Target, the bacterial endolytic peptidoglycan transglycosylase RlpA: MTNIRRSTFTVATIVALAAFLPLSAHAASSCGGASWYALHSKTASGERMNPSLLTAAHKSLRFGTKLKVTNAKNGKSVVVRINDRGPFIRGRVLDLSKAAAQNIGMIRSGHGKVCYEIIG

Starting binder, a 65-residue minibinder: EYEKARKEFKKKYPRMYKSPMKVLPYEDFSEEELKIIMKDMQPEVAKDFKEFIKEFKKYKKEQQQ

Co-folded model of the target and the binder:
């Protein structure tokens, strides 16, 4: 008559690994056409357009949003702050200040393909 | 007459035509999209945008007859 052991408890140690998930593994980006403008006029945010500041117009992003904008042709990047609305043309995603366009080498062409990501 | 309409819209709503454009530059926006677009706009700018949208939709409707 063999006695059967009564308890086989498997202690499942749940190691709560601190979530070392990457905080920024998948930053969203958008690509499309861009141009630039330099008119000294009141923007949709109420700020006066200043072509020497690093700013841009976007259809819907909240004013004050910061974007890293990359010229798809040459890989140059600039950080801009959204302070205006537009462009309202299918396939266009940004209108840049003159200074922003200069920083990514887009003045001479007047327009180009860019990609951007929200950084703040 | 297409170019004439574009010139008239640009004259009345210059804010909508900041950069060089060769076509009438408006796409249809849903009501939800319009709400998002106009959020945080200065009231005077939002008024101009609403009027532009209304007149442009009327123009498009007349062109589809």
């Amino acid at each position: 008559m063999t006695n059967i052991r009564r308890s086989t408890f498997t202690v499942a140690t749940i190691v709560a690994l601190a979530a070392f998930l990457p905080l920024s593994a998948h930053a969203a980006s958008s690509c499309g056409g861009a141009s630039w403008y330099a008119l000294h006029s009141k923007t949709a945010s109420g700020e006066r357009m200043n072509p020497s500041l690093l700013t841009a117009a976007h259809k819907s992003l909240r004013f004050g949003t910061k974007l890293k904008v990359t010229n798809a042709k040459n890989g140059k990047s600039v950080v801009v702050r959204i302070n205006d609305r537009g462009p309202f043309i299918r396939g266009r995603v940004l209108d840049l200040s003159k200074a922003a366009a200069q920083n990514i080498g887009m003045i001479r062409s007047g327009h180009g393909k860019v990609c951007y990501e929200i950084i703040g | 007459e297409y170019e004439k309409a574009r010139k008239e819209f640009k004259k009345k709503y210059p804010r909508m035509y900041k950069s060089p454009m060769k076509v009438l530059p408006y796409e249809d926006f849903s009501e939800e999209e319009l709400k998002i677009i106009m959020k945080d706009m200065q009231p005077e700018v939002a008024k101009d945008f609403k009027e532009f949208i209304k007149e442009f939709k009327k123009y498009k409707k007349e062109q589809q007859q």

The site on the target is mostly loops, including Lys42 to Gly46, Lys59 to Phe63 and Asp84 to Arg92, with Tyr37, Ala57 and Asp95 contributed by strands. All structures here are computed, and every effect comes from comparing predicted interfaces, with nothing measured. Each variant is compared with the parent sequence, the best design up to that point. The starting binder has no reliable placement on the target, so it has no contacts to describe.

Step 1 is Pro25Phe, which trades a rigid loop residue of the binder for an aromatic one. On a quick pass, the mutation is predicted to be binding-neutral. The binder still finds no definite position, and Pro25 stays.

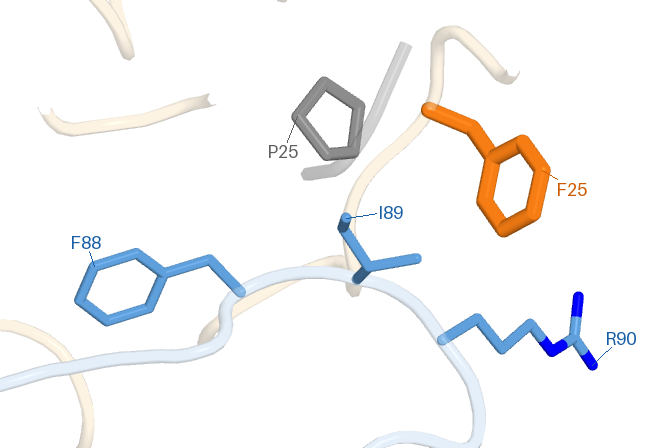
Pro25Phe near target Phe88, Ile89 and Arg90, with the old side chain gray, the new one orange and target residues blue. These views use one predicted model apiece and draw its polar contacts as dashes; the discussion ignores those that don't recur across predictions.

Step 2 is Arg15Leu + Ser19Asp, both in the binder's second helix. In simulations of the complex, this variant is predicted to bind less favorably than the parent sequence. The pair removes a positive charge and adds a negative one, but without a settled complex neither can be blamed.

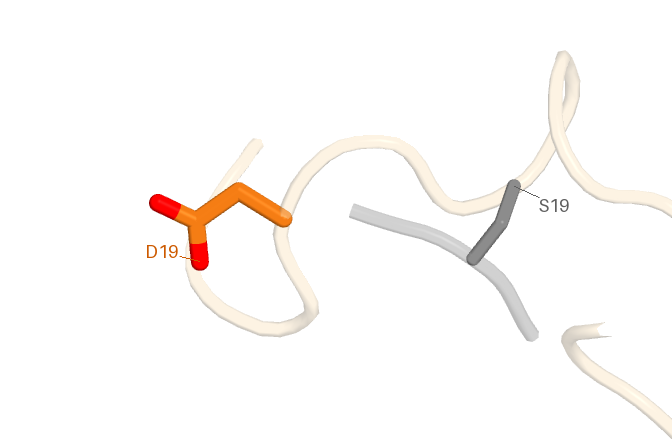
Ser19Asp on superimposed binders, with no target residue close enough to draw.

Step 3 is Phe49Trp, enlarging an aromatic side chain in the fourth helix. With this mutation, predicted binding is compromised. The placement remains uncertain, so no contact explains the loss.

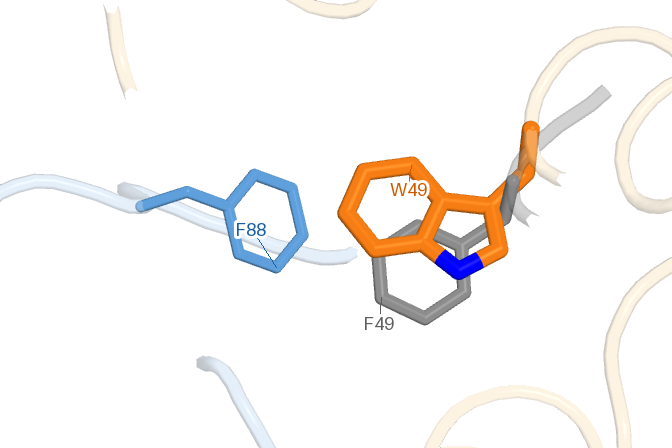
Phe49Trp with target Phe88.

Step 4 is Met41Ser, which puts a small polar residue in the loop between the third and fourth helices. The variant is predicted to bind about as well as the parent sequence and is not kept. With neither version docked convincingly, this says little about methionine's value.

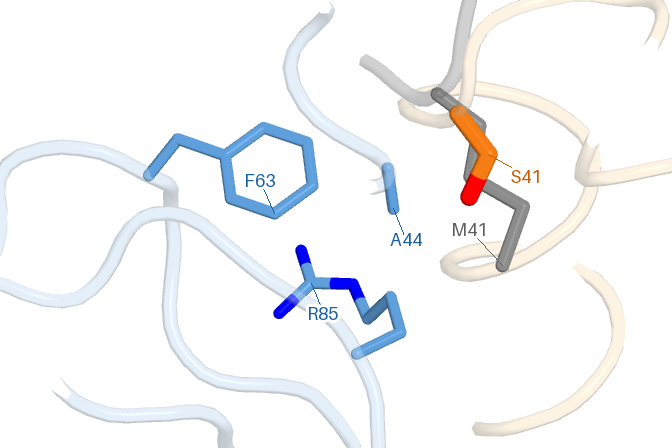
Met41Ser with target Ala44, Phe63 and Arg85.

Step 5 is Ser19Asn, placing a short amide in the second helix. A quick computed comparison suggests that it hurts binding. No clear interface forms, and the cause stays open.

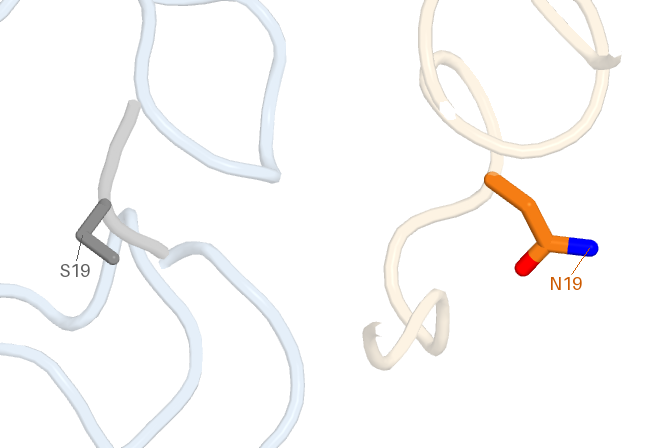
Ser19Asn on superimposed binders, with no target residue within drawing range.

Step 6 is Ile36His + Ile37Glu, making two hydrophobic positions in the third helix polar. The modelled complex is less favorable than that of the parent sequence. Lost hydrophobic surface could be responsible, though the binder remains unplaced.

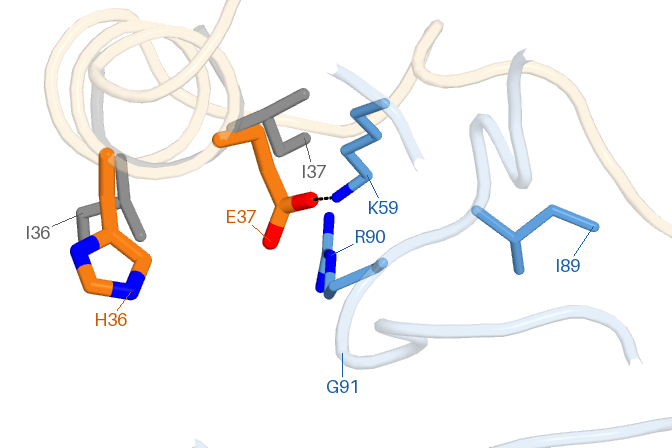
Ile36His + Ile37Glu on superimposed binders, with target Lys59, Ile89, Arg90 and Gly91.

Step 7 is Glu27Trp + Met41Ile, changing two loops of the binder. Binding is expected to suffer if both mutations are made. Again there are no dependable contacts to interpret, and the starting binder remains the parent sequence.

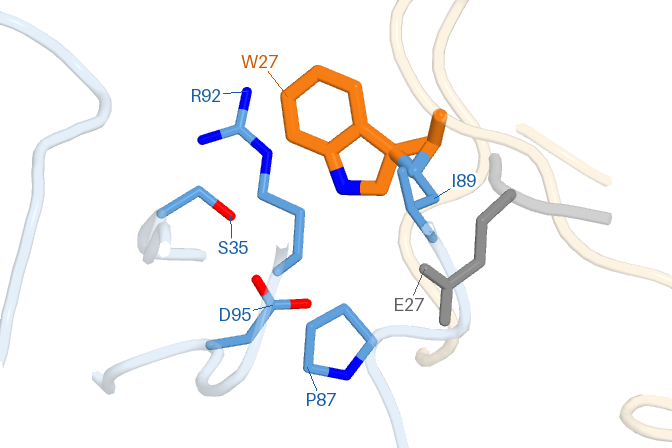
Glu27Trp on superimposed binders, with target Ser35, Pro87, Ile89, Arg92 and Asp95.

Step 8 is Ser19Gln + Glu44Asp, lengthening a polar side chain in the second helix and shortening an acidic one in the fourth. The variant is predicted to bind more avidly and becomes the parent sequence. A defined complex now appears. Binder Gln19 rests against target Ser35 and hydrogen bonds to Asp95, while binder Asp44 forms a salt bridge with target Lys42. Glutamine may offer reach that asparagine lacks, but the two mutations arrive together and share the credit.

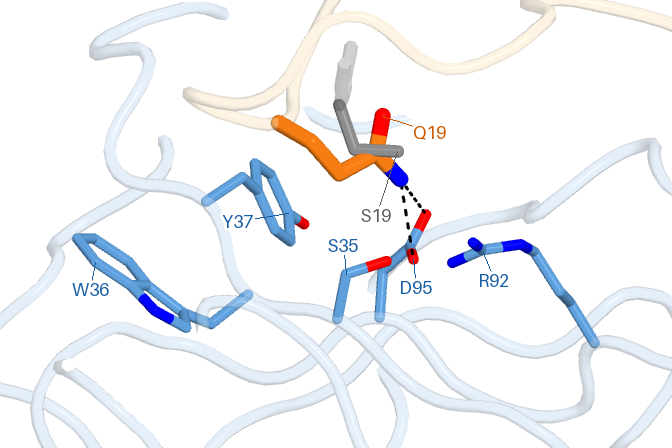
Ser19Gln with target Ser35, Trp36, Tyr37, Arg92 and Asp95.

Step 9 is Lys18Tyr + Gln19Asp. Binder Lys18 lies against target Tyr37, pairs with Asp84 and hydrogen bonds to the Arg85 backbone, while Gln19 meets target Ser35 and Asp95. At first pass, the pair is predicted to hurt binding badly. The defined placement disappears. Removing a positive charge and adding a negative one plausibly clashes with this acidic patch.

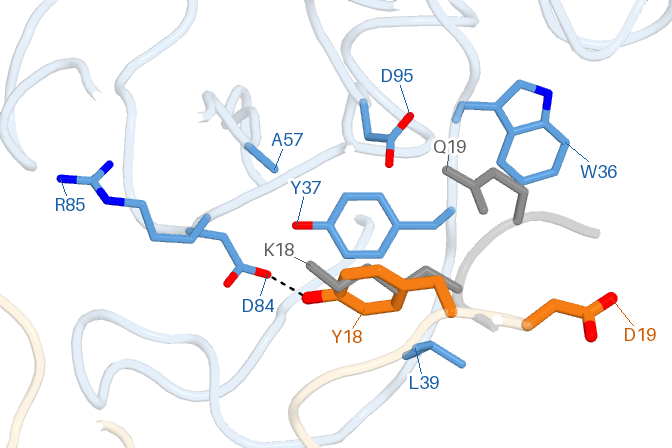
Lys18Tyr + Gln19Asp with target Tyr37, Asp84, Arg85, Asp95 and their neighbors.

Step 10 is Glu27Phe + Ile37Glu. Binder Glu27 hydrogen bonds to the backbones of target Phe88 and Arg90 and touches Ile89. Binder Ile37 contacts target Phe88 and bonds through its backbone to Arg85. In simulation, the variant is predicted to bind far less favorably than the parent sequence. It no longer docks reliably. Either the lost polar side chain at 27 or a charge beside the target's Phe88 ring could account for this.

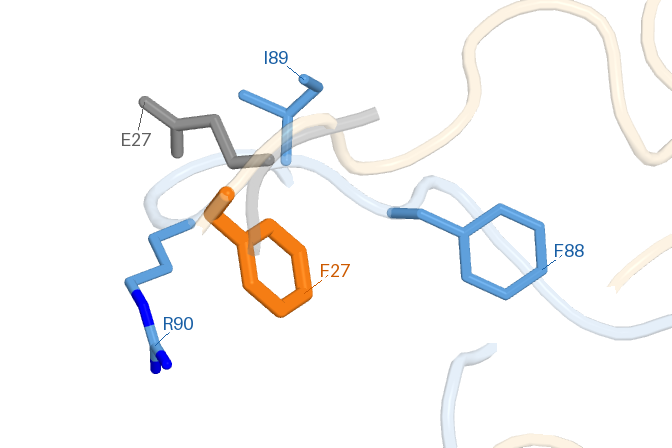
Glu27Phe on superimposed binders, with target Phe88, Ile89 and Arg90.

Step 11 is Glu27Gly + Asp44Glu. Binder Glu27 holds the target's Phe88 to Arg90 stretch, and binder Asp44 pairs with target Lys42. These mutations are expected to compromise binding severely. The model again cannot place the binder. Glycine may loosen the loop as well as remove its side chain, but the return to glutamate at 44 could also matter.

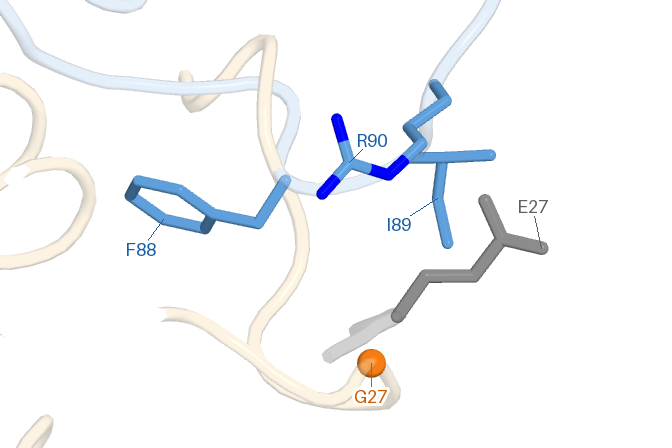
Glu27Gly on superimposed binders, with target Phe88, Ile89 and Arg90.

Step 12 is Pro20Leu, in the second helix, where the proline only grazes target Trp36. The variant is predicted to bind far more avidly and is carried forward as the parent sequence. The binder shifts, and Leu20 settles against target Phe88. Binder Pro14 gains contact with target Leu39 and Ser41, and binder Arg15 replaces Lys18 against target Tyr37. Arg15 gives up a hydrogen bond to the target's Lys42 backbone, and binder Met16 leaves Phe88. Leucine probably supplies a good hydrophobic partner for the ring, and removing proline may also let the helix adjust.

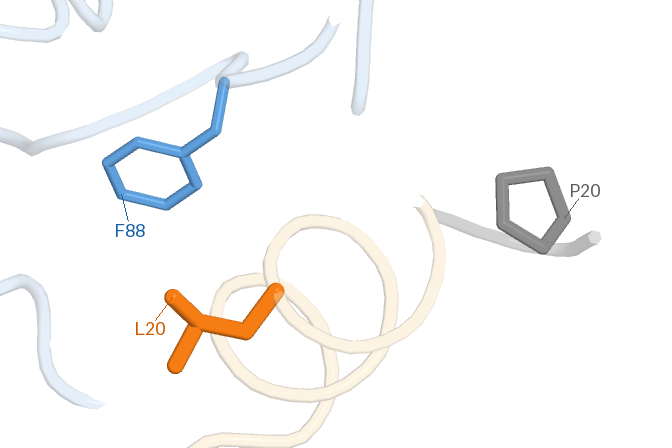
Pro20Leu on superimposed binders, with target Phe88.

Step 13 is Lys12Tyr + Gln42His. Binder Lys12, in the first helix, brushes target Ser41 and Lys42. Binder Gln42, in a loop, hydrogen bonds to target Lys42, pairs backbone to backbone with Ala44 and touches Gly46. A quick comparison predicts no real change in binding, so the parent sequence stays. His42 keeps the Ala44 and Gly46 contacts but loses target Lys42, which binder Tyr12 now engages through packing and a backbone hydrogen bond. Gains and losses may simply cancel.

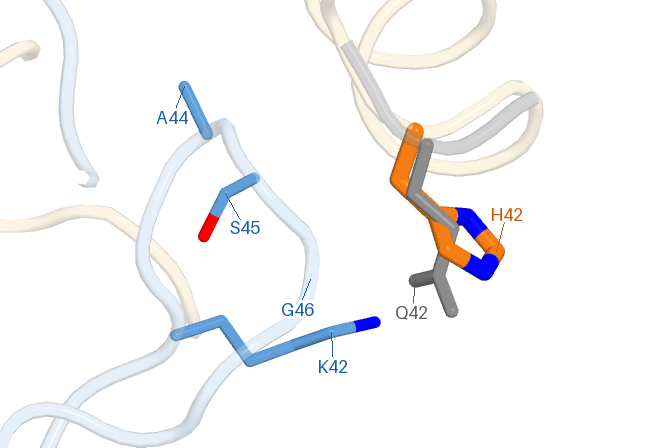
Gln42His with target Lys42, Ala44, Ser45 and Gly46.

Step 14 is Arg15Lys + Gln19Ser. Binder Arg15 lies against target Tyr37, forms salt bridges with Asp84 and Asp95, and bonds to the Arg85 backbone. Since the shift, binder Gln19 rests on target Pro87 and Phe88. The variant's computed binding is less favorable than that of the parent sequence. Lys15 keeps most of these contacts but misses Asp84, and Ser19 no longer reaches Pro87. Arginine's broad guanidinium group seems better able to span both aspartates, although its contribution is not isolated.

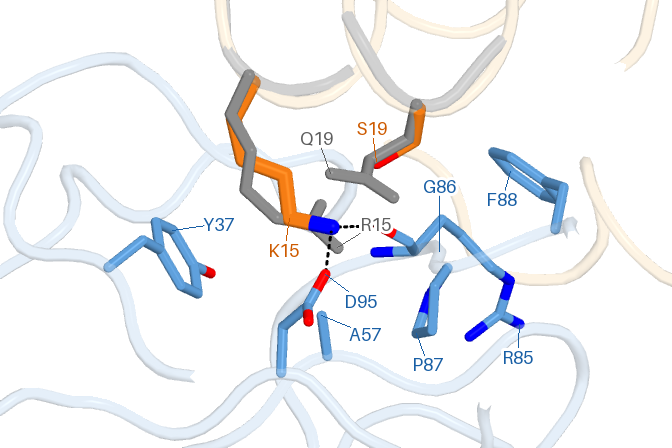
Arg15Lys + Gln19Ser with target Tyr37, Pro87, Phe88, Asp95 and their neighbors.

Step 15 is Met41Leu, at a binder loop residue now nestled against target Ala44 and Arg85. With leucine here, binding is expected to be much weaker. Leu41 keeps Ala44 but touches Phe63 in place of Arg85. Its neighbors suffer too: binder Asp40 stops packing on target Arg62, and binder Gln42 loses its hydrogen bonds to target Lys42 and Ala44. The slender, flexible methionine probably fits where a branched side chain displaces the loop. The earlier tolerance of serine comes from a binder with no defined interface to lose.

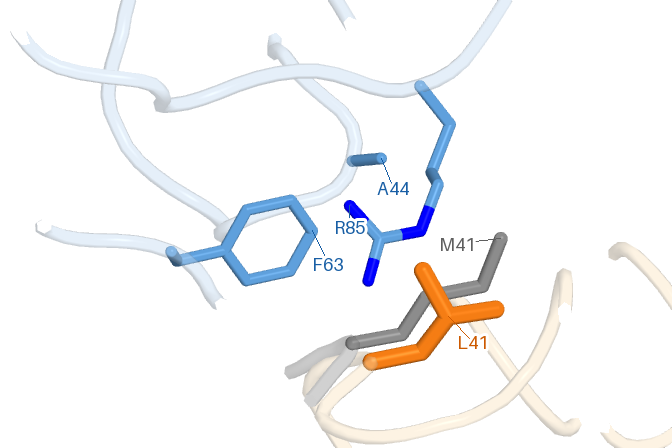
Met41Leu with target Ala44, Phe63 and Arg85.

Step 16 is Tyr13Phe + Pro14Ile. Binder Tyr13 lightly touches target Lys42, and binder Pro14, at the start of the second helix, sits against target Leu39 and Ser41. The variant is predicted to bind far less avidly than the parent sequence. No trustworthy placement survives. Proline may shape the turn that presents binder Arg15, but loss of the tyrosine hydroxyl cannot be ruled out.

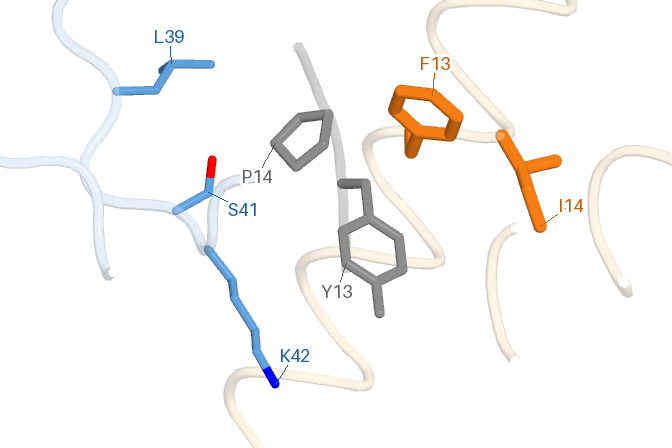
Tyr13Phe + Pro14Ile on superimposed binders, with target Leu39, Ser41 and Lys42.

Step 17 is Ile37Gln. This third-helix isoleucine contacts target Arg85 and Phe88, and its backbone hydrogen bonds to Arg85. On a quick pass, the mutation is predicted to hurt binding. Gln37 retains Phe88 but loses Arg85, and binder Val23 slips off Phe88, despite new contacts to that target loop from binder Met16 and Gln19. A compact hydrophobic side chain seems to seat the helix better, consistent with the losses in both variants carrying Ile37Glu.

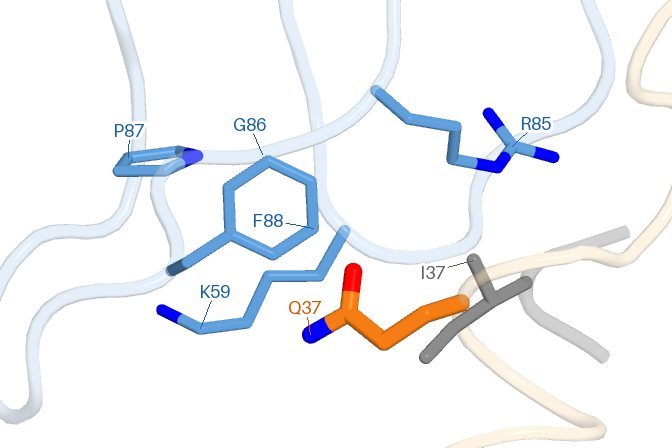
Ile37Gln with target Lys59, Arg85, Gly86, Pro87 and Phe88.

Step 18 is Val23Met + Phe29Val. Binder Val23, in the second helix, touches target Phe88 and Ile89, and binder Phe29 reaches Phe88 from a loop. In simulations, the variant is predicted to bind less favorably than the parent sequence. Met23 keeps only Phe88, and Val29 has no lasting contact with the target. Binder Met16 and Gln19 again gain contacts, but these apparently do not make up for the thinner hydrophobic cluster.

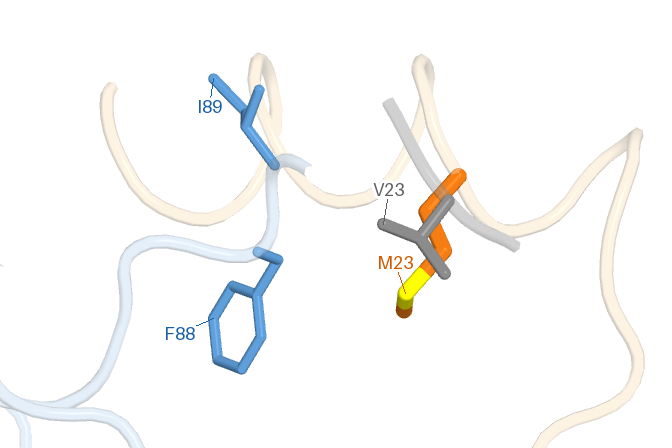
Val23Met with target Phe88 and Ile89.

Step 19 is Glu1Asp + Gln42Asn. Binder Glu1 makes no lasting target contact, while binder Gln42 meets target Lys42, Ala44 and Gly46. With both mutations, binding is expected to improve, and both are kept. Asp1 also stays off the interface. Asn42 drops the hydrogen bond to target Lys42, preserves the Ala44 and Gly46 contacts, and adds packing on Ser45. The shorter amide may fit this loop more closely, making it the likelier contributor, though it is not tested alone.

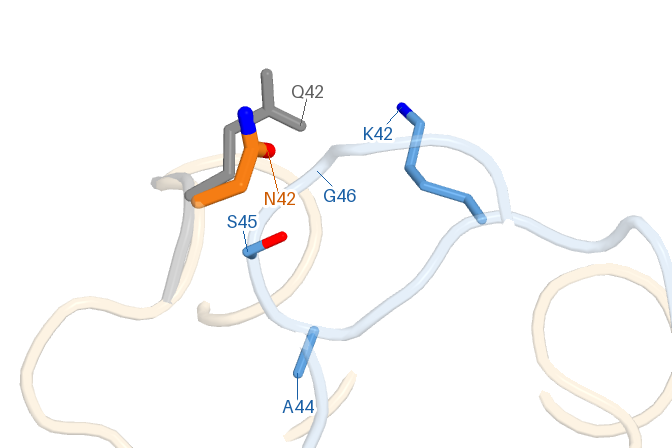
Gln42Asn with target Lys42, Ala44, Ser45 and Gly46.

The best design overall carries Glu1Asp + Ser19Gln + Pro20Leu + Gln42Asn + Glu44Asp. It has a confidently modelled interface and is predicted to bind far better than the starting binder.

Final sequence: DYEKARKEFKKKYPRMYKQLMKVLPYEDFSEEELKIIMKDMNPDVAKDFKEFIKEFKKYKKEQQQ

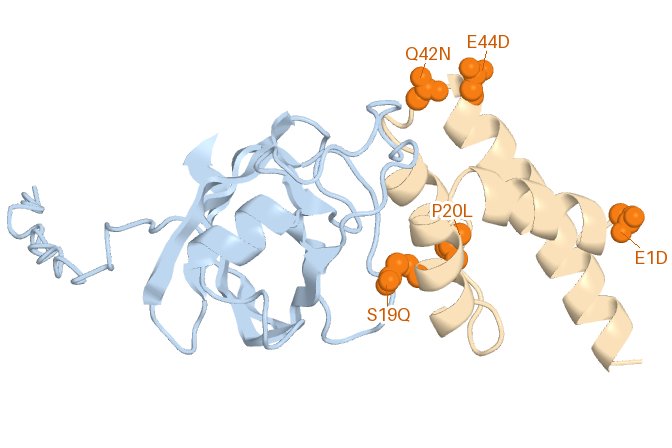
The whole final complex, with the target pale blue, the binder pale orange and side chains that differ from the start as orange spheres.

For this target, the predictions favor a largely hydrophobic cluster around its Phe88, built from binder Leu20, Val23, Phe29 and Ile37 and edged by Gln19. Leucine at 20 gives the clearest single gain. They also favor arginine at binder position 15, lying against target Tyr37 and bridging Asp84 and Asp95, with Tyr13 and Pro14 retained just before it.

Along the binder's loop from 39 to 42, the preference is for unbranched methionine at 41 against target Ala44 and Arg85, and probably a short amide at 42 beside target Ser45 and Gly46. Backbone hydrogen bonds to target Arg85 and Ala44 support this region. Acidic residues complement the target's arginines, with binder Asp40 pairing with Arg62 and Glu27 with Arg90, though neither pairing is tested on its own. Binder Asp44 is retained, but its early salt bridge is absent from the final complex.

The predictions disfavor proline at binder position 20, leucine at 41 and polar residues at 37. On the weaker evidence of paired mutations, they also argue against aspartate at 19, shrinking the side chains at 15 or 29, and replacing Pro14 or Glu27.